User: What is this target, and where is the site for a binder?
The target sequence is: MGVAYNLTCKRCSYNQNVFLGIGFRYMYLTDILEWYEEPIGKERLREFSKDEITKHVCYHGLYLCNECKFLLNAVYLHLESHSDIYTNRYNCPRCSGVMPAKPIDDEIEAVALACPDCGHANLVCRSYMDWD
The starting minibinder, 63 residues long, is: PYPATLYDEDKDFMLRVQENVKQQFPAEIELRKGTKKGKNVYLLYLFAAKNSLQEIAERAVNQ

The two are predicted to dock like this:
Amino acid sequence: MGVAYNLTCKRCSYNQNVFLGIGFRYMYLTDILEWYEEPIGKERLREFSKDEITKHVCYHGLYLCNECKFLLNAVYLHLESHSDIYTNRYNCPRCSGVMPAKPIDDEIEAVALACPDCGHANLVCRSYMDWD
Amino acid sequence: PYPATLYDEDKDFMLRVQENVKQQFPAEIELRKGTKKGKNVYLLYLFAAKNSLQEIAERAVNQ
Repeated sequence: MGVAYNLTCKRCSYNQNVFLGIGFRYMYLTDILEWYEEPIGKERLREFSKDEITKHVCYHGLYLCNECKFLLNAVYLHLESHSDIYTNRYNCPRCSGVMPAKPIDDEIEAVALACPDCGHANLVCRSYMDWD
Repeated sequence: PYPATLYDEDKDFMLRVQENVKQQFPAEIELRKGTKKGKNVYLLYLFAAKNSLQEIAERAVNQ
């Protein structure tokens, strides 16, 4: 199950909706392959899908850019077989810096996030939808 | 179809969300009372294609 959150800044007009977690379409590689669009990861999905014992971790996460503090809501994809491992990676769409290898690990409502636009501490985080 | 539950503490806000959903999907969608994270909320239960639910939720929050 996933949750959608609204992130707003009290100081400026920053406002972003983020979808976090796992839905029904994240349970099987064949389903993930249907909707996953990034070309490199999609090809790796095809390759790993041929191996019956592939394990995967796939969810919507929130990546924090260490350079400019941009918040990217994107899919984390990790594939593992006995012979191969793949984890998708991102560059920050704002500054091109290398994003962390994994999304923020903590529960979003417990994390103090700075505004990506103005730097004001503690974005207001409000859940508004449960999704699957 | 995928299940989703939209919710908020503000009744008037959720009534606007309900109206927006009805304009896009001519199904009967009832506004209900419930609890989320210890708070009293108003809820809409939706079963629709994923992309439709995401668009509806985004419009509701961006008002």

Advisor: The target is a C2H2-type domain-containing protein, or possibly one domain of it. Its site runs along the strand from R126 to W131 and on to the terminal D132, with F19, F24, R25 and H60 nearby. All structures and outcomes here are model predictions, and none is an experimental measurement. Each design is built on the best so far, called the baseline, and compared with it. The starting binder cannot be placed reliably on the target, so its contacts are unknown.

User: State how Y7L+E58L, in the binder's first strand and second helix, alters the interaction with the target.

Advisor: The predicted interaction is diminished, so the start remains the baseline. The binder still lacks a reliable placement, and no contacts show whether losing the aromatic ring or the negative charge is responsible.

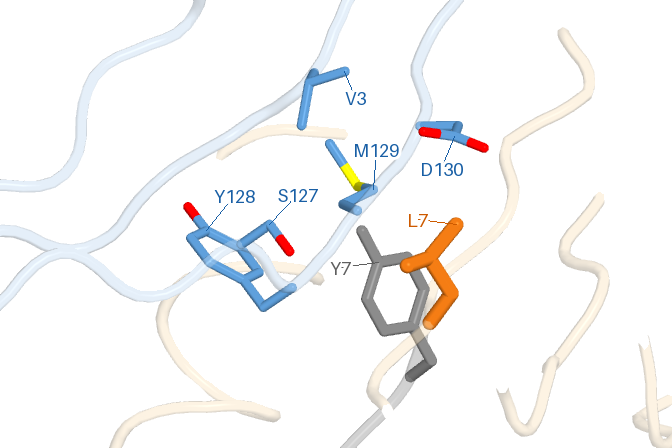
Y7L is shown by target V3 and S127 to D130, with the old side chain gray, the new one orange and target residues blue. Throughout, dashed lines are the polar contacts of just the one model drawn; the text goes by what most predictions agree on, which may be fewer bonds.

User: Would E9R+Q54V, in a loop and the second helix, be a step backward?

Advisor: No, the prediction is more like standing still, and neither change is kept. The binder can now be placed, with V54 against target F19 and R9 lacking a lasting partner, but that hydrophobic contact brings no net gain.

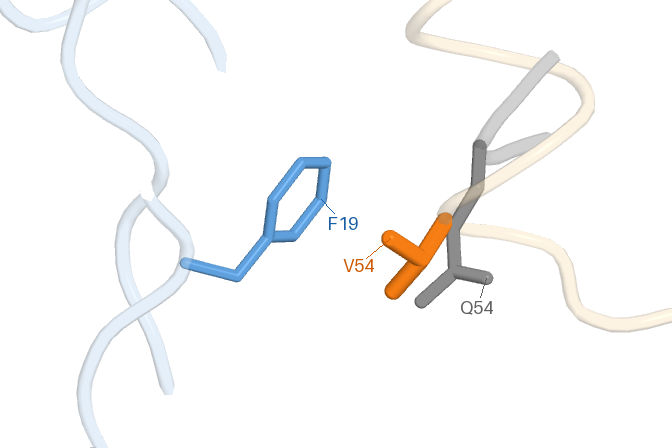
Q54V is shown beside target F19.

User: How does E9G, in that same loop, alter the way the binder recognises the target?

Advisor: Predicted recognition is essentially unchanged, and the baseline stays. Like arginine, glycine here makes no consistent target contact, which suggests that this side chain matters little.

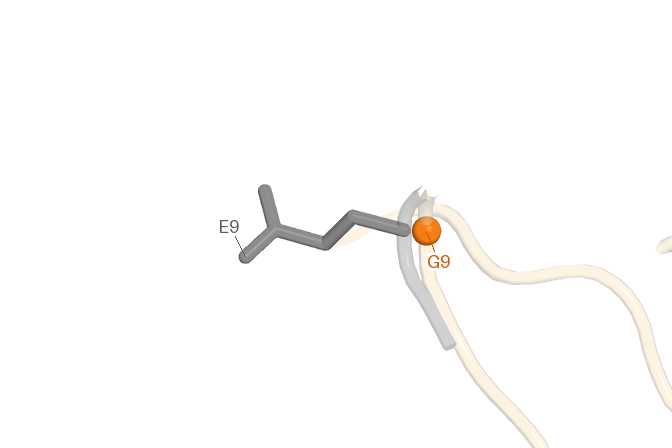
E9G is shown with no target residue near enough to draw.

User: Will the target be bound less tightly after L6F, in the first strand?

Advisor: No, about equally tightly in the prediction, so L6 stays. The larger, aromatic side chain leaves the binder's placement unresolved.

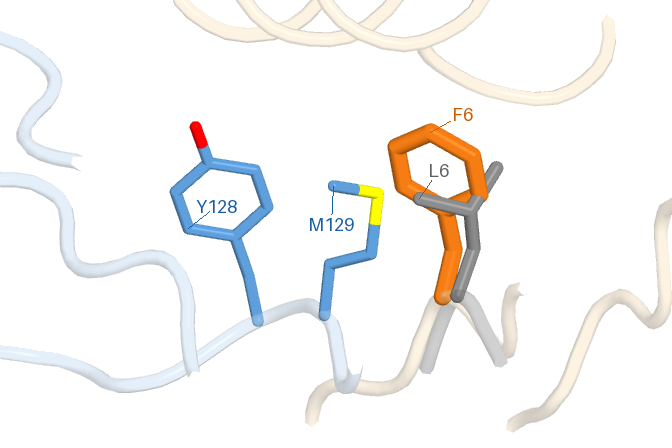
L6F is shown near target Y128 and M129.

User: How does Y7V, also in the first strand, compare with the baseline in affinity?

Advisor: Its predicted affinity falls short, and it is dropped. There are no dependable contacts to explain why, but this single change suggests that tyrosine offers something a small, branched side chain cannot.

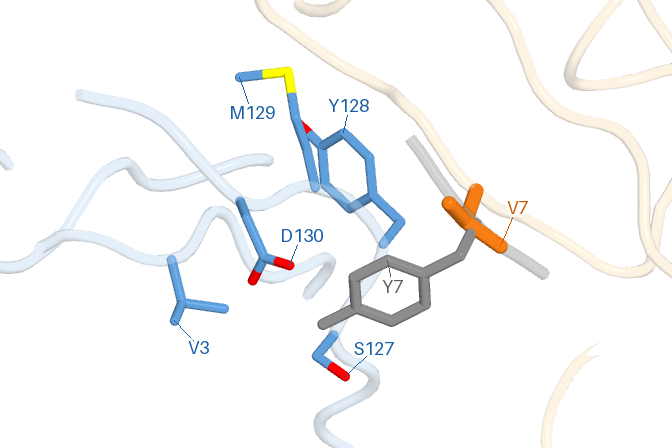
Y7V is shown near target V3 and S127 to D130.

User: State how L6I+Y7K+D8S, three neighbours in that strand, alters the interaction.

Advisor: The computed interaction is about as strong as before, so none is kept. Binder I6 rests on target M129, K7 lies against target D130 with a hydrogen bond between their backbones, and S8 grazes target Y128. Either lysine is tolerated at position 7 or the other changes offset its cost.

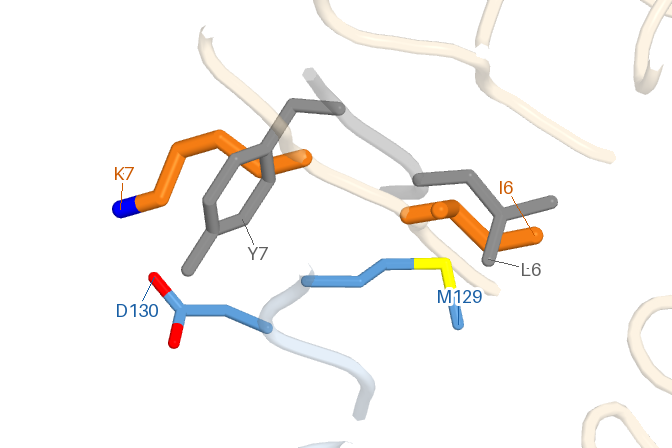
Y7K+L6I is shown by target M129 and D130, with the old binder laid onto the new pose.

User: Would A4I, earlier in the first strand, be a step backward?

Advisor: No, it is a large predicted step forward and becomes the baseline. The binder now has a defined placement, with I4 against target M129. Isoleucine probably buries more of methionine's flexible, nonpolar side chain than alanine's methyl group can.

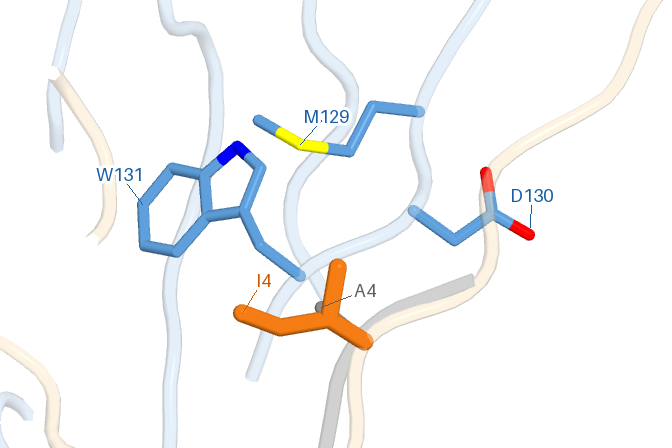
A4I is shown with target M129, D130 and W131.

User: Binder I4 touches target M129, while P3 brushes target F24 and D130 to D132. How does P3I+I4K alter recognition?

Advisor: Predicted recognition worsens sharply, and the baseline stands. The binder loses its reliable placement. Putting a charge where I4 meets methionine is a likely cause, though P3I may contribute.

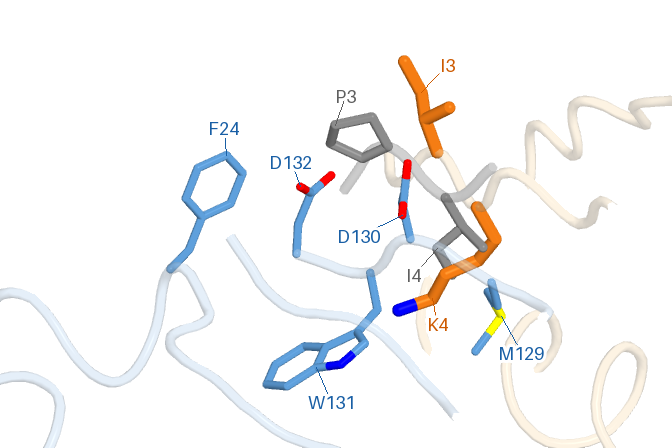
P3I+I4K is shown near target F24 and M129 to D132.

User: Binder Y2 rests on target F24 and R25, L6 on target M129, and A57, in the second helix, on target F19 and Y128. Will the target be bound less tightly after Y2T+L6I+A57S?

Advisor: No, it is predicted to be bound more tightly, and all three changes enter the baseline. T2 meets target W131, I6 stays on target M129, and S57 keeps target F19 while hydrogen bonding to target Y128. Binder P3 gains packing and a backbone hydrogen bond with target D132, though binder A60 leaves target Y128. The added hydrogen bonds may explain the gain, but no single change can take the credit.

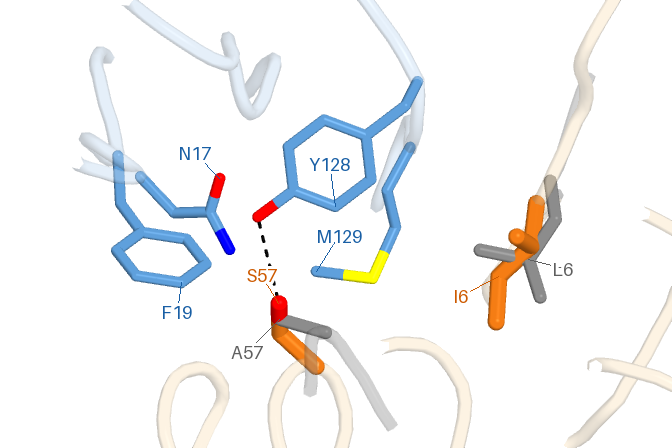
A57S+L6I is shown with target N17, F19, Y128 and M129.

User: Binder I6 contacts target M129, and L53, in the second helix, contacts target F19 and W131. How does I6K+L53I compare with the baseline in affinity?

Advisor: Its predicted affinity falls far short, and it is discarded. No dependable placement remains. As at position 4, lysine plausibly suits the methionine surface poorly, although its effect cannot be separated from that of L53I.

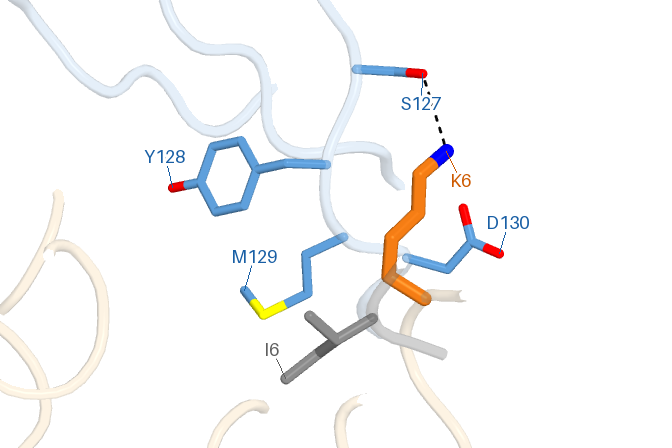
I6K is shown near target S127 to D130.

User: Binder P3 touches target F24 and D132, and L53 still meets target F19 and W131. State how P3A+L53F alters the interaction.

Advisor: Its predicted strength is much the same, so the baseline holds. A3 loses proline's packing but keeps the backbone bond to target D132, and F53 has the same partners as leucine. Binder I4 replaces T2 against target W131, and S57 reaches target M129. Both changed positions seem to allow some variety.

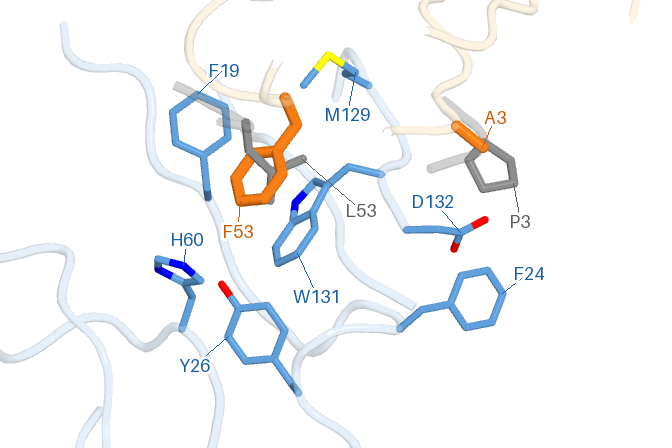
L53F+P3A is shown with target residues including F19, F24, W131 and D132.

User: Binder I4 sits on target M129, and Q54 on target F19. Would I4A+Q54I be a step backward?

Advisor: Yes, predicted binding worsens greatly, and neither is kept. Both new residues retain those partners, and binder K50 reaches target F19. However, binder T2 and L53 lose target W131, and P3 stops resting on target D132. Given the effect of A4I alone, shrinking position 4 probably accounts for much of the loss.

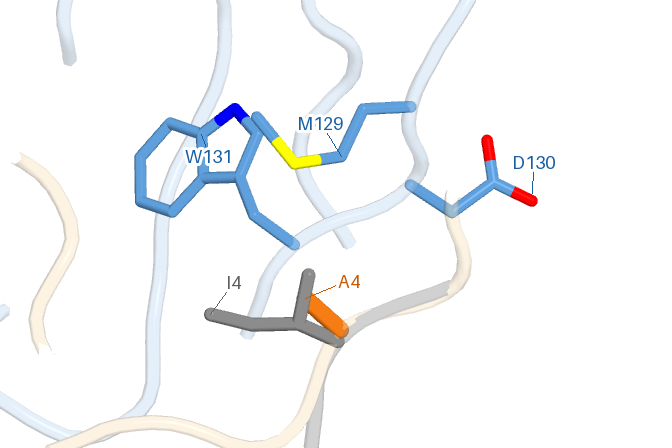
I4A is shown with target M129, D130 and W131.

User: With binder L53 against target F19 and W131, how does L53P alter recognition?

Advisor: Predicted recognition improves, making this the baseline. P53 keeps only target W131, which binder I4 now touches in place of T2. Binder Q54 gains a hydrogen bond to target H60, and S57 meets target M129. Proline often disrupts helices, but here its compact ring may let the helix sit more favorably against the target.

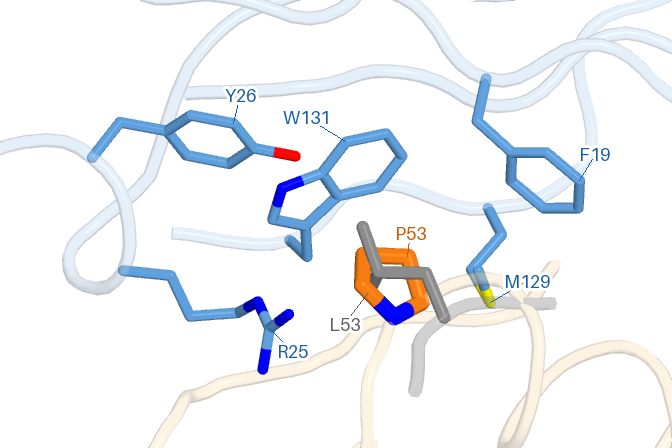
L53P is shown with target F19, R25, Y26, M129 and W131.

User: At the binder's tip, P1 skims target F24, and T2 now touches target D132. Will the target be bound less tightly after P1G+T2Y?

Advisor: No, more tightly according to the prediction, and both join the baseline. G1 has no lasting contact, while Y2 spreads across target R25, W131 and D132. An aromatic ring suits the flat faces of arginine and tryptophan, a plausible source of the gain, though glycine's flexibility may also help.

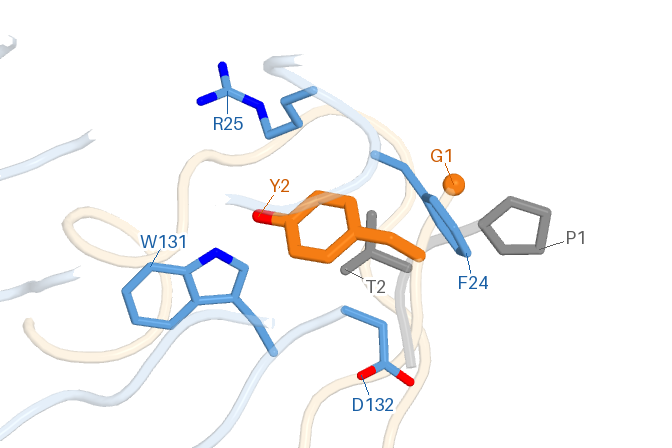
T2Y+P1G is shown with target F24, R25, W131 and D132.

User: Binder Q54 leans on target F19 and hydrogen bonds to target H60. How does Q54L compare with the baseline in affinity?

Advisor: It falls short in predicted affinity, so glutamine stays. Leucine still meets target F19, and binder Y2 picks up target F24, but the bond to target H60 disappears. Glutamine probably fits because it offers both a nonpolar stem and a polar tip.

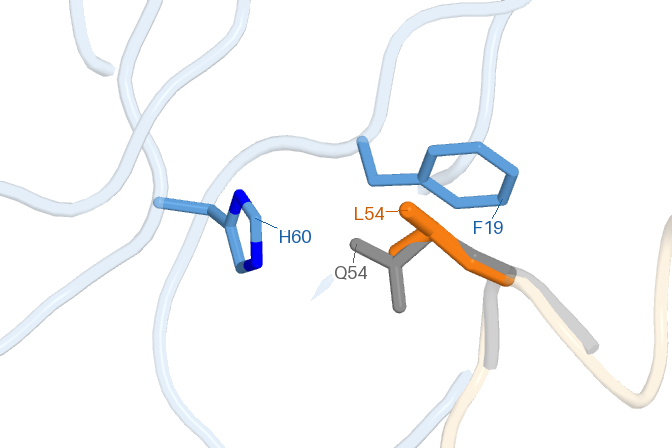
Q54L is shown with target F19 and H60.

User: Binder T5 pairs its backbone with target D130. Binder Y7 pairs with target Y128, lies along target S127 to D130 and hydrogen bonds to both ends of that stretch. State how T5V+Y7Q alters the interaction.

Advisor: The predicted interaction is greatly diminished, and the baseline stays. Both backbone pairings survive, but Q7 touches only target Y128. Further along, binder Y2 loses target R25 and W131, and P3 loses its backbone bond to target D132. Removing tyrosine's ring and hydroxyl likely loosens the strand, in keeping with Y7V, though T5V may share the blame.

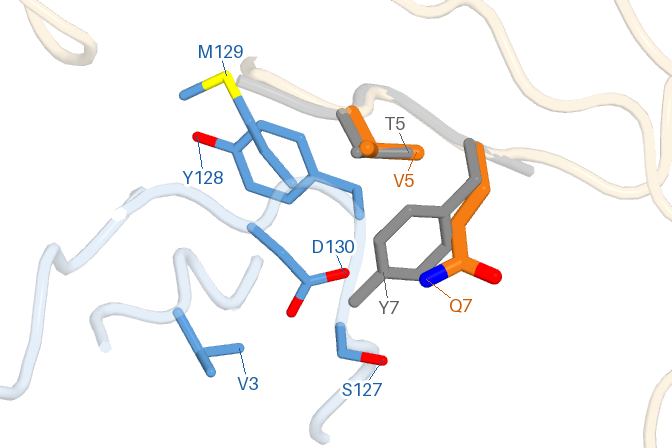
Y7Q+T5V is shown with target V3 and S127 to D130.

User: With binder T5 paired to target D130, and Q54 meeting target F19 and H60, would T5H+Q54L be a step backward?

Advisor: Yes, predicted binding worsens greatly, and the pair is dropped. H5 keeps the backbone pairing and adds a hydrogen bond to target D130, and binder K37 gains one to target Y5. Meanwhile, L54 lacks the bond to target H60, and S57 leaves target M129. Q54L alone costs less, so histidine probably adds a penalty, which the contacts do not clearly explain.

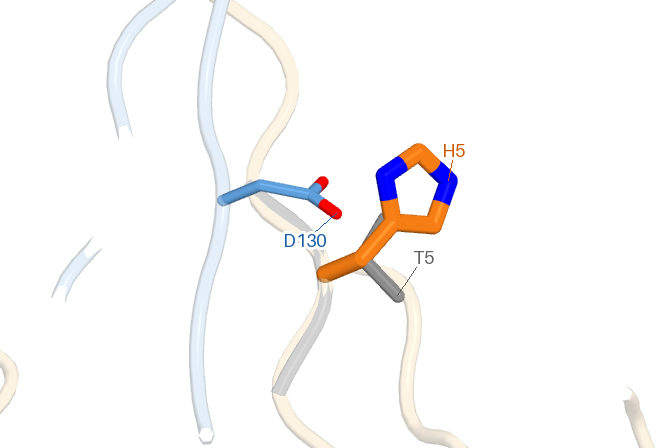
T5H is shown beside target D130.

User: Which design is best overall?

Advisor: It is the baseline reached with P1G+T2Y, whose sequence is: GYPITIYDEDKDFMLRVQENVKQQFPAEIELRKGTKKGKNVYLLYLFAAKNSPQEISERAVNQ

It differs from the start by P1G+A4I+L6I+L53P+A57S, with position 2 back at tyrosine. It is predicted to bind far better than the start, and its interface is modelled with confidence.

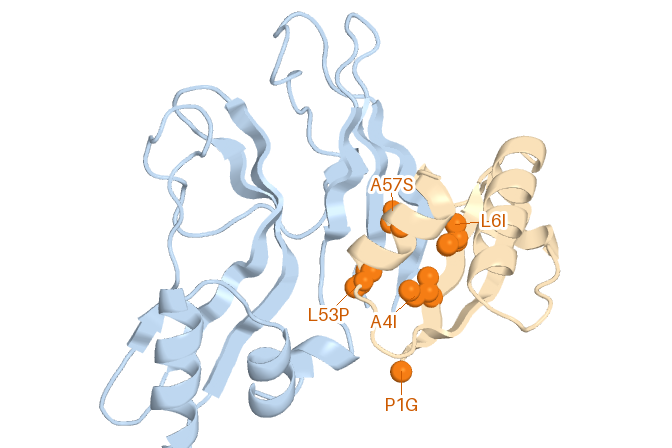
The whole final complex is shown with the target pale blue, the binder pale orange and the side chains that differ from the start as orange spheres.

User: What does this target want from a binder?

Advisor: The predictions favor a binder strand whose backbone pairs with target D132, D130 and Y128 through positions 3, 5 and 7. Binder positions 4 and 6 suit hydrophobic side chains against target M129, with isoleucine at 4 the most clearly supported. Tyrosines at 2 and 7 provide broad contact at either end of the strand.

On the binder's second helix, they favor proline at 53 against target W131, and glutamine at 54 to reach both target F19 and H60. Serine at 57 can hydrogen bond to target Y128, though its benefit is not isolated, and binder V61 rests on the same residue. Modelled salt bridges join binder D8, K36 and K37 to target R126, D130 and E109 respectively, but their individual worth is untested.

The predictions disfavor alanine at binder position 4, valine at 7 and leucine at 54. Evidence from combined changes also argues against lysine at 4 or 6, histidine at 5, and leucine or glutamine at 7.